Let's begin with the surface our binder covers. The target is a DUF7683 domain-containing protein from Enterobacterales, and the patch that concerns us consists of two helical stretches and a little of the loop that follows the second.

Here is the target sequence, possibly one domain of the full protein: MISYSIEIFDKCSEELIKEIKIPNYQLDLVIEIMGFDTIEKESFIKGVGGFNVTKEQAVKLESLLMVEFHSEKYIIQIAGGEI

And here is our starting binder, a nanobody of 120 residues: EVQLVESGGGLVQAGGSLRLSCAASGFAVNDYKVDWYRQAPGKQRVVVASIAIDDLTVYSNSVKGRFTISRDNAKNTVYLQMNSLKPEDTAVYYCAALQALPTGIILQYWGQGTQVTVSS

Backbone model:
């Protein structure tokens, strides 16, 4: 079973400081915001690798997921992982 | 009393169109993100269209270009215009209104669903 999340890293320390879970029922819309090609989508769905989230994508994800997380101080990634 | 009521479902031939309505009472729909979900028989419920409080609209790839979500604040109603319908669009469609509270809790209201059946 794969859980999907937005991972927030501090730019300076590169440490993961926060993880925001993505509900499975919203996953298709998250994929549309990310604009993944076929290969990227397959990798993401299978929980392989992490994908950088741009500022524009982060703003849209914040609206979709109703959270606030982006900042100039952070590196934002999206990934799936085994639970 | 807080309610969301879906309407506009029915039987339609492939290639046809339907417009679903999600009418809200007891709260202002423009203060909420509104999602359209669908659940086909034996499948998990998924979001197919979303309109955020800031009017960002997002569609799943399966409906993008065919479905349009819109909000009419004067009627306190959200619509899903469904064009070029396919048999695989057959499902119960639900609307949900969601709001993030300052505490981080997501306040949710759900409709009872409306059936859409697309015949080949």
């Amino acid at each position: 079973m794969i859980s999907y999340s937005i991972e927030i890293f501090d730019k300076c320390s590169e440490e993961l400081i926060k993880e925001i879970k993505i509900p499975n029922y919203q996953l298709d819309l998250v994929i549309e915001i990310m604009g993944f090609d076929t290969i990227e989508k397959e990798s993401f769905i299978k929980g392989v690798g992490g994908f950088n989230v741009t500022k524009e994508q982060a703003v849209k994800l914040e609206s979709l997921l109703m959270v606030e997380f982006h900042s100039e101080k952070y590196i934002i990634q999206i990934a799936g992982g085994e639970i | 009393e807080v309610q969301l009521v879906e309407s506009g479902g029915g039987l339609v031939q492939a290639g046809g169109s339907l417009r679903l309505s999600c009418a809200a009472s007891g709260f202002a729909v423009n203060d909420y993100k509104v999602d359209w979900y669908r659940q086909a028989p034996g499948k998990q419920r998924v979001v197919v269209a979303s309109i955020a409080i800031d009017d960002l609209t997002v569609y799943s790839n399966s409906v993008k270009g065919r479905f349009t979500i819109s909000r009419d604040n004067a009627k306190n109603t959200v619509y899903l215009q469904m064009n070029s319908l396919k048999p695989e669009d057959t499902a119960v469609y639900y609307c949900a209104a969601l709001q993030a509270l300052p505490t981080g809790i997501i306040l949710q209201y759900w409709g009872q669903g409306t059936q859409v059946t697309v015949s080949s």

Every structure and outcome we discuss is predicted by computer, and none is measured. Residues are numbered sequentially along each chain, with no antibody numbering scheme.

In the starting model, the binder's framework meets the first helical stretch. Its Tyr37 and Val47 rest against target Tyr25, its Val47 and Val58 cover target Leu29, and its Lys64 forms a salt bridge with target Glu32. CDR2 faces Lys60 and Ser63 in the second stretch, while CDR1 and CDR3 gather around the target's loop residue Met66. Each round makes one mutation in the best design so far and ranks the variant against it.

## Round 1: Asp35

If phenylalanine is introduced in place of the binder's Asp35, binding is predicted to weaken. This CDR1 aspartate only grazes target Gln26, and with phenylalanine the binder has no reliable placement. A large nonpolar ring probably makes a poor neighbour for that polar amide. We keep aspartate.

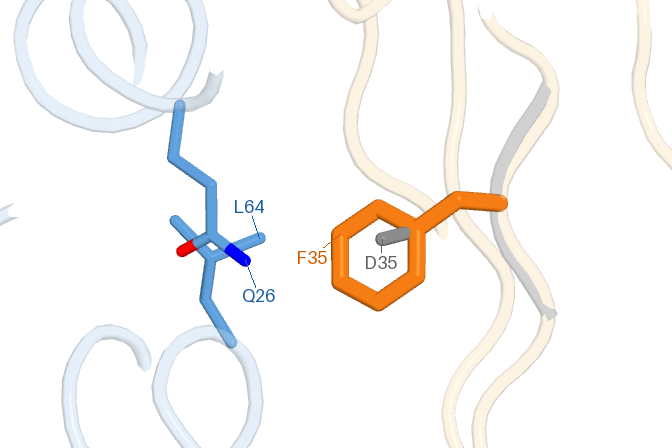
Phenylalanine (orange) in place of Asp35 (gray), overlaid on the earlier pose, with target Gln26 and Leu64 (blue). These views use one predicted model apiece and draw its polar contacts as dashes; some don't hold up in repeat predictions, and the text doesn't count them.

## Round 2: Ser50

The thing to know about tryptophan in place of Ser50 is that it weakens the predicted interaction. The serine, in CDR2, lightly brushes target Leu29 and Leu64. You might expect two leucines to welcome a ring, but the modelled complex becomes uncertain, which suggests there is too little room. Serine stays.

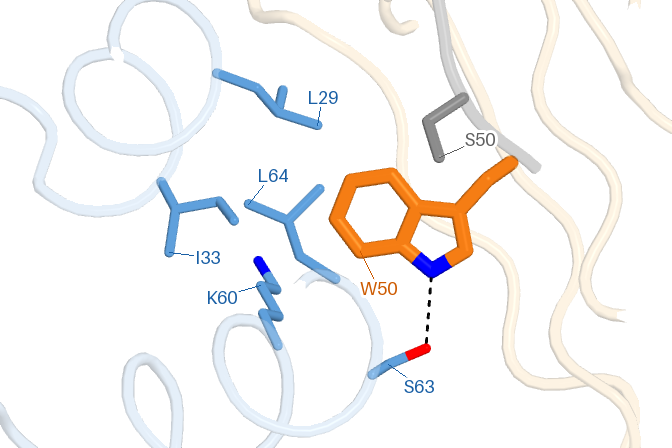
Tryptophan in place of Ser50, with target Leu29, Ile33, Lys60, Ser63 and Leu64.

## Round 3: Gln99

In terms of predicted binding, isoleucine in place of Gln99 makes the binder inferior to the best design so far. This CDR3 glutamine hardly reaches target Met66, yet the variant has no trustworthy bound structure. The contacts don't explain the loss, and we keep glutamine.

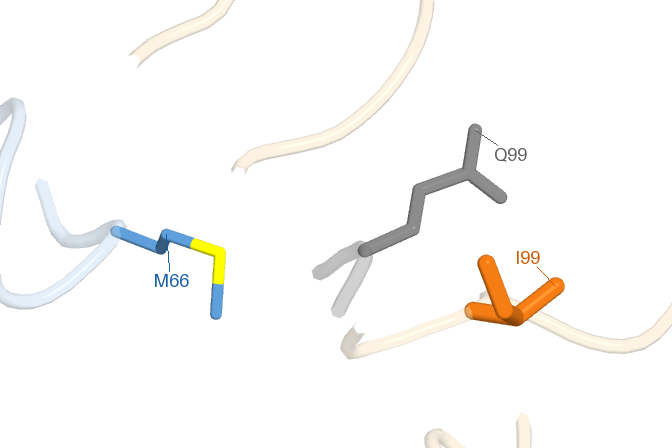
Isoleucine in place of Gln99, laid onto the earlier pose beside target Met66.

## Round 4: Tyr59

In this binder, valine in place of Tyr59 does not appreciably alter computed binding. Either side chain at this CDR2 position just skims target Leu29 and Glu32, so the ring seems to add little to the interface. With nothing gained, tyrosine stays.

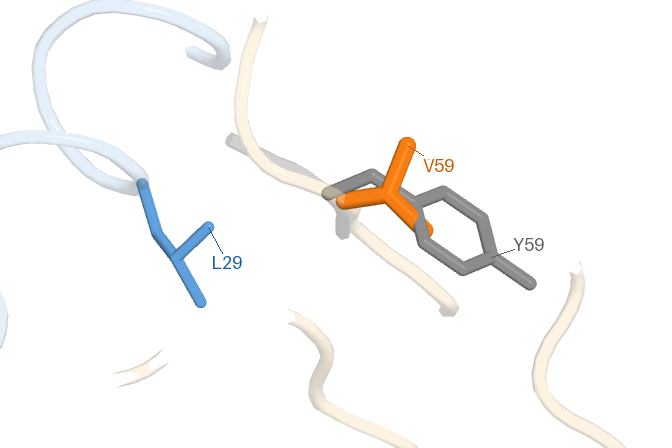
Valine in place of Tyr59, with target Leu29.

## Round 5: Val58

If we put glycine in place of Val58, binding is expected to weaken. The CDR2 valine sits against target Leu29 and Ile33, a hydrophobic pair one helical turn apart. Glycine has no side chain to cover them and may also loosen the backbone, either of which could explain why no convincing complex emerges. We retain valine.

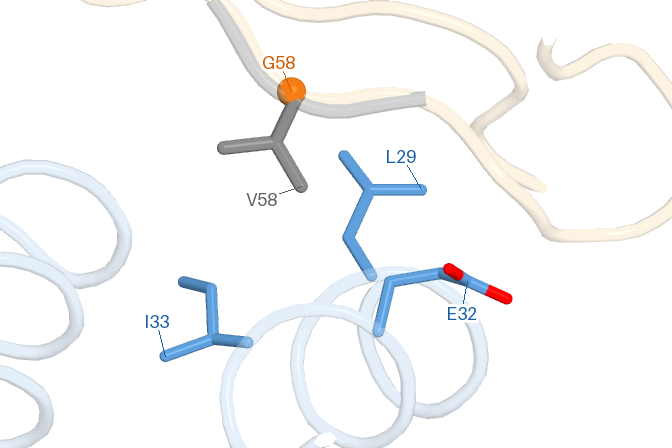
Glycine in place of Val58, overlaid on the earlier pose, with target Leu29, Glu32 and Ile33.

## Round 6: Leu56

What to know about histidine in place of Leu56 is that it weakens the modelled interaction. This CDR2 leucine lies against target Lys60. Remember that lysine carries its charge on a long hydrocarbon stalk, which leucine plausibly suits better than a rigid, polar ring does. Histidine leaves the binder's position in doubt, and we keep leucine.

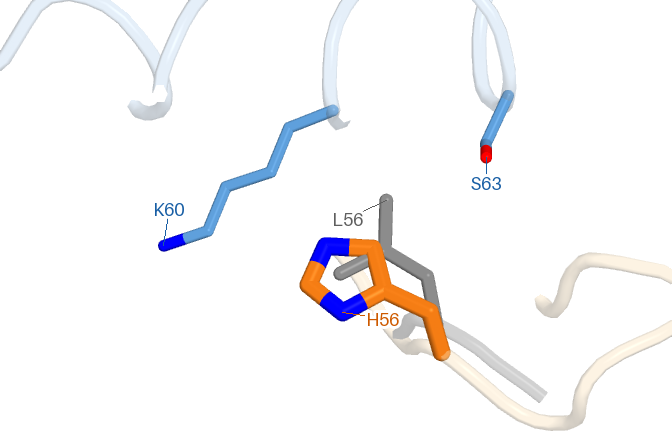
Histidine in place of Leu56, laid onto the earlier pose, with target Lys60 and Ser63.

## Round 7: Tyr59

For predicted binding, aspartate in place of Tyr59 puts the binder below the best design so far. Tyrosine's faint contacts with target Leu29 and Glu32 give way to an unresolved interface. Since valine is tolerated here, the likelier trouble is a negative charge near Glu32, rather than the missing ring. Tyrosine remains.

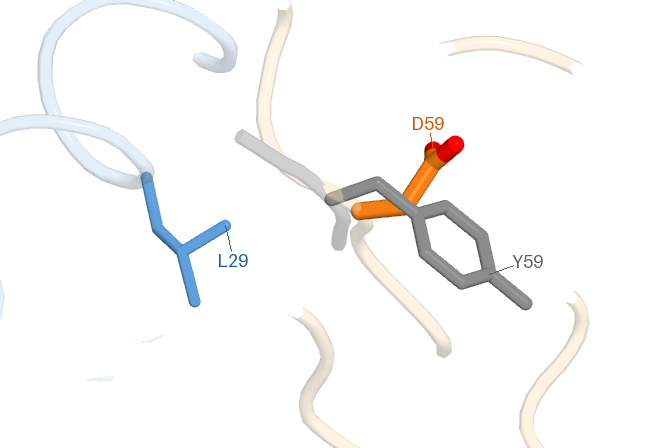
Aspartate in place of Tyr59, with target Leu29.

## Round 8: Ile106

In this binder, lysine in place of Ile106 reduces predicted binding. The isoleucine, in CDR3, leans on target Met66, one nonpolar side chain against another. With lysine there is no dependable pose, perhaps because a charge is costly to tuck in at this spot. We keep isoleucine.

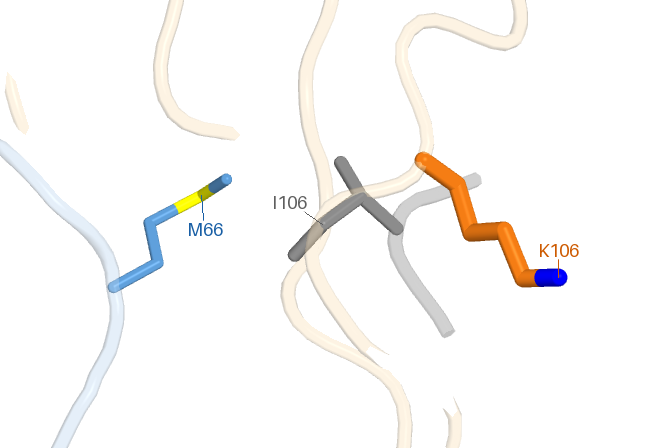
Lysine in place of Ile106, overlaid on the earlier pose beside target Met66.

## Round 9: Ser50

If tyrosine goes in place of Ser50, the prediction is that binding weakens. Serine fits beside target Leu29 and Leu64 with minimal contact, whereas the tyrosine variant cannot be placed with confidence. Taken with tryptophan, this suggests that light contact need not mean spare room for a ring. Serine stays.

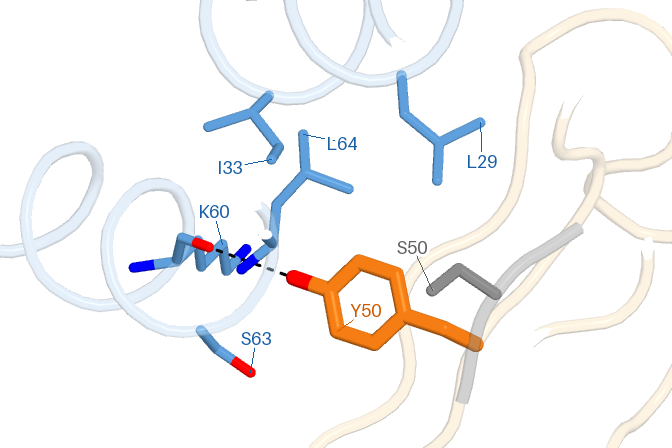
Tyrosine in place of Ser50, with target Leu29, Ile33, Lys60, Ser63 and Leu64.

## Round 10: Leu56

The point about glutamine in place of Leu56 is that it weakens the computed interaction. We trade leucine's packing against target Lys60 for an uncertain complex. Glutamine is flexible where histidine is rigid, but both are polar, so the position appears to prefer a hydrocarbon surface. We hold on to leucine.

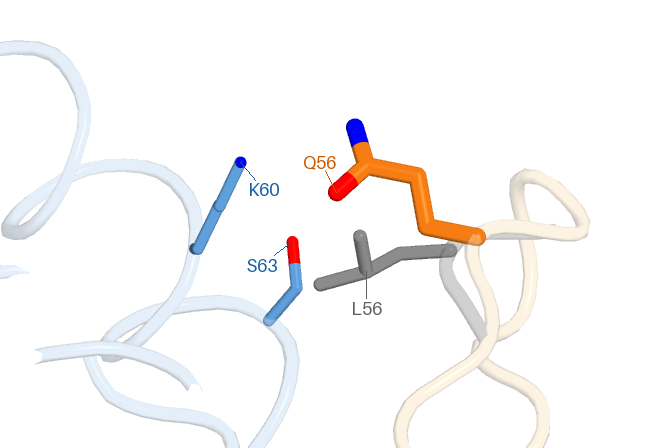
Glutamine in place of Leu56, laid onto the earlier pose, with target Lys60 and Ser63.

## Round 11: Ala100

In terms of predicted binding, lysine in place of Ala100 makes the binder superior to the best design so far. The CDR3 alanine scarcely reaches target Met66. Lysine both lies against that methionine and forms a hydrogen bond to its backbone.

Loops often leave backbone carbonyls free, and lysine's length presumably lets it reach one while its stalk supplies the packing. Compare lysine at binder position 106, near the same methionine: where the charge sits seems to matter. We carry Lys100 forward.

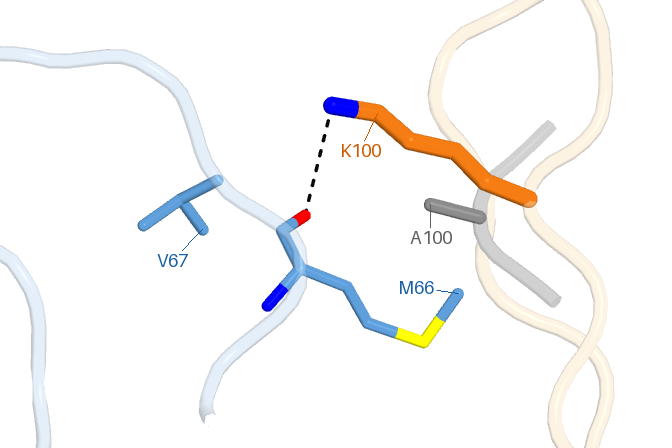
Lysine in place of Ala100, with target Met66 and Val67.

## Round 12: Val58

In this binder, tyrosine in place of Val58 sharply reduces modelled binding. Where valine nestles against target Leu29 and Ile33, tyrosine yields no credible arrangement. Glycine apparently offers too little here, and tyrosine more than the space can hold. Valine remains.

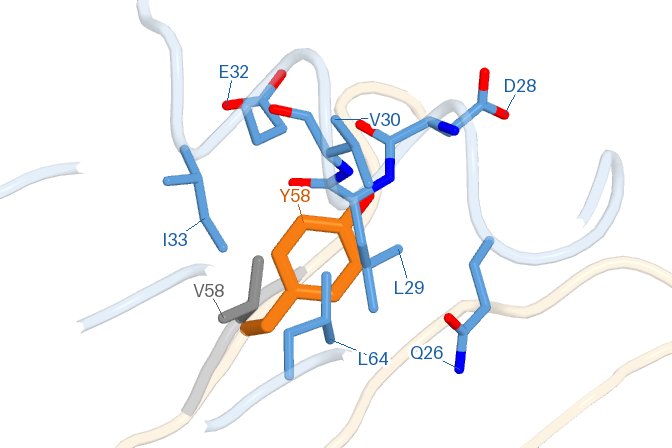
Tyrosine in place of Val58, overlaid on the earlier pose, with target residues including Leu29, Glu32, Ile33 and Leu64.

## Round 13: Ala52

If threonine is introduced in place of Ala52, binding is predicted to improve greatly. The CDR2 alanine already rests on target Ser63, but a methyl group cannot form a hydrogen bond. Threonine keeps the packing and adds a hydrogen bond to that serine. A compact side chain that does both is likely a good match for a small polar partner. Thr52 joins Lys100 in the best design so far.

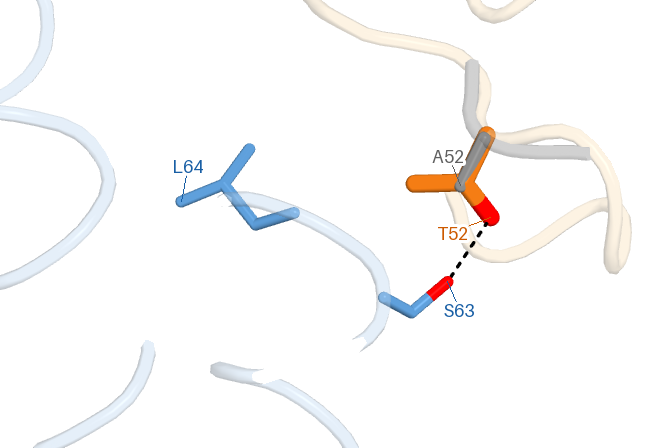
Threonine in place of Ala52, with target Ser63 and Leu64.

## Round 14: Thr52

The thing to know about histidine in place of Thr52 is that it greatly weakens the predicted interaction. Histidine can form hydrogen bonds too, but threonine's bond and packing with target Ser63 give way to an ill-defined complex. The ring is probably too large this close to the helix. We keep threonine.

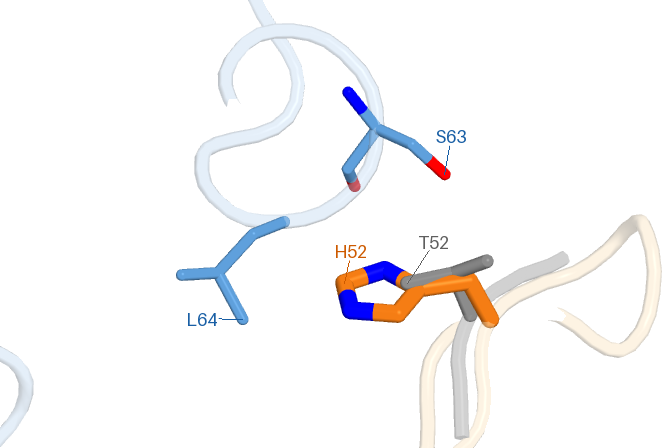
Histidine in place of Thr52, laid onto the earlier pose, with target Ser63 and Leu64.

## Round 15: Thr52

As for computed binding, serine in place of Thr52 leaves the binder far inferior to the best design so far. Serine still has a hydroxyl to offer target Ser63, yet no reliable pose results. Threonine's extra methyl may provide packing and orient the hydroxyl, though the contacts don't explain why alanine supports a defined interface and serine does not. Threonine stays.

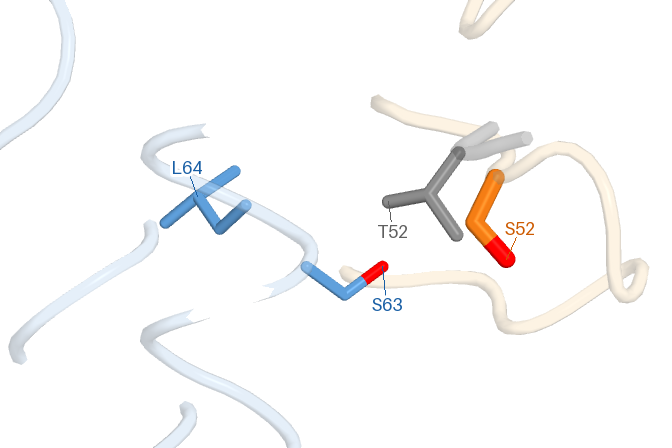
Serine in place of Thr52, with target Ser63 and Leu64.

## Round 16: Val58

In this binder, glutamine in place of Val58 cuts predicted binding severely. Valine's contact with target Leu29 and Ile33 is nonpolar, and with glutamine the model cannot settle on an interface. A longer side chain ending in an amide plausibly mismatches both shape and chemistry. We keep valine.

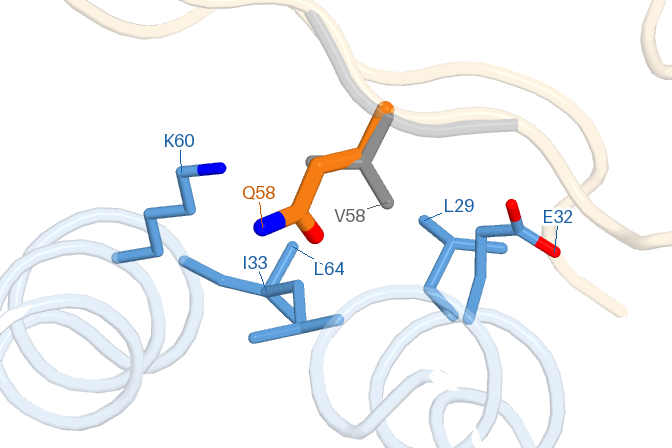
Glutamine in place of Val58, overlaid on the earlier pose, with target residues including Leu29, Ile33 and Leu64.

## Round 17: Leu98

If we put phenylalanine in place of Leu98, binding is expected to improve. The CDR3 leucine contacts target Met66, whereas phenylalanine lies against target Tyr25, pairing two aromatic residues.

Notice what shifts elsewhere. The binder's Lys33, Asp35 and Tyr37 all gain hydrogen bonds to target Gln26. Meanwhile, binder Val47 loses both its packing and its backbone-to-backbone hydrogen bond with target Tyr25, and binder Ile106 no longer rests on target Met66. The aromatic contact and polar network presumably outweigh those losses, though we cannot separate their contributions. We carry Phe98 forward.

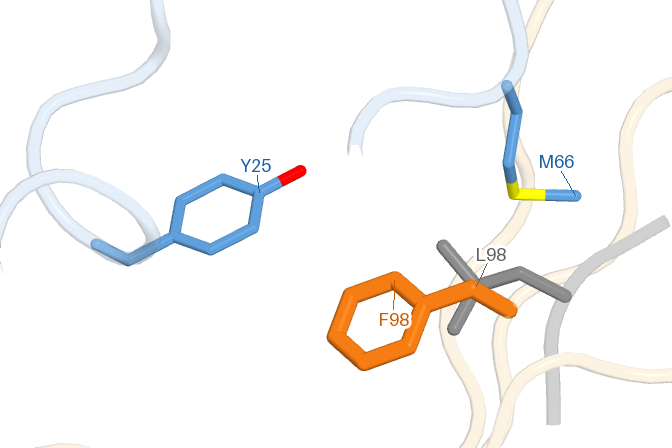
Phenylalanine in place of Leu98, with target Tyr25 and Met66.

## Round 18: Thr52

What to know about phenylalanine in place of Thr52 is that it drastically weakens the modelled interaction. Its side chain cannot reproduce threonine's hydrogen bond to target Ser63, and the binder's placement becomes unclear. As with histidine, crowding is a likely cause. Threonine remains.

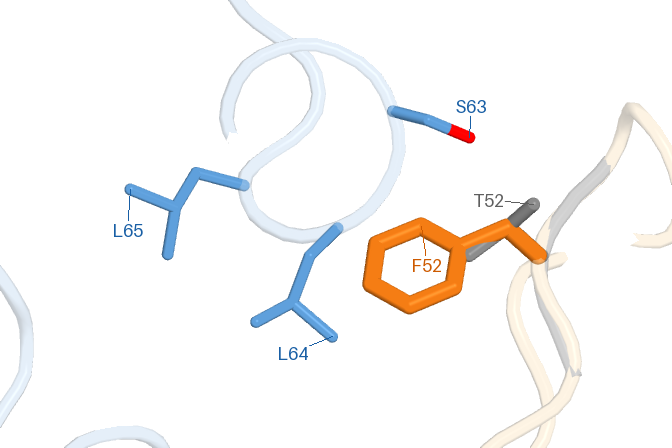
Phenylalanine in place of Thr52, laid onto the earlier pose, with target Ser63, Leu64 and Leu65.

## What this target wants

The best design overall carries threonine in place of Ala52, phenylalanine in place of Leu98 and lysine in place of Ala100. It ranks far above the start in predicted binding, and its interface is modelled with confidence.

Here is its sequence: EVQLVESGGGLVQAGGSLRLSCAASGFAVNDYKVDWYRQAPGKQRVVVASITIDDLTVYSNSVKGRFTISRDNAKNTVYLQMNSLKPEDTAVYYCAAFQKLPTGIILQYWGQGTQVTVSS

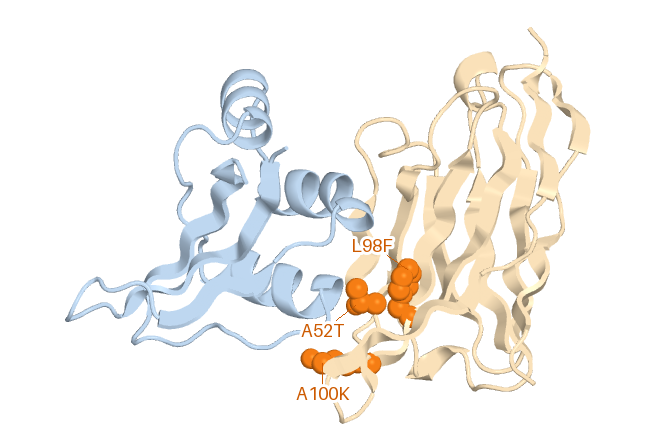
The whole final complex, with the target pale blue, the binder pale orange and the side chains that differ from the start as orange spheres.

So what do the predictions favor? Along the target's first helical stretch, they favor aromatic side chains at binder positions 37 and 98 against target Tyr25, and compact hydrophobic ones over target Leu29: the binder's Val47, and its Val58, which also covers target Ile33. Polar partners flank that packing. Target Gln26 bonds with the binder's Lys33, Asp35 and Tyr37, while target Glu32 takes a salt bridge from binder Lys64 and a backbone hydrogen bond from binder Asn61.

Along the second stretch, they favor threonine at binder position 52, joining Asp54 in hydrogen bonding to target Ser63, and a nonpolar leucine at 56 against target Lys60. At the loop, they favor lysine at binder position 100 to reach the backbone of target Met66, with binder Lys33 lying against target Leu64 and Met66.

On the binder, the predictions argue against rings at 35, 50, 52 and 58, polar replacements at 56 and 58, aspartate at 59, isoleucine at 99 and lysine at 106. Trimming is costly too, as serine at 52 and glycine at 58 show. At those two positions, the models prefer a small, branched side chain that matches its partner: threonine for the target's serine, and valine for its hydrophobic pair.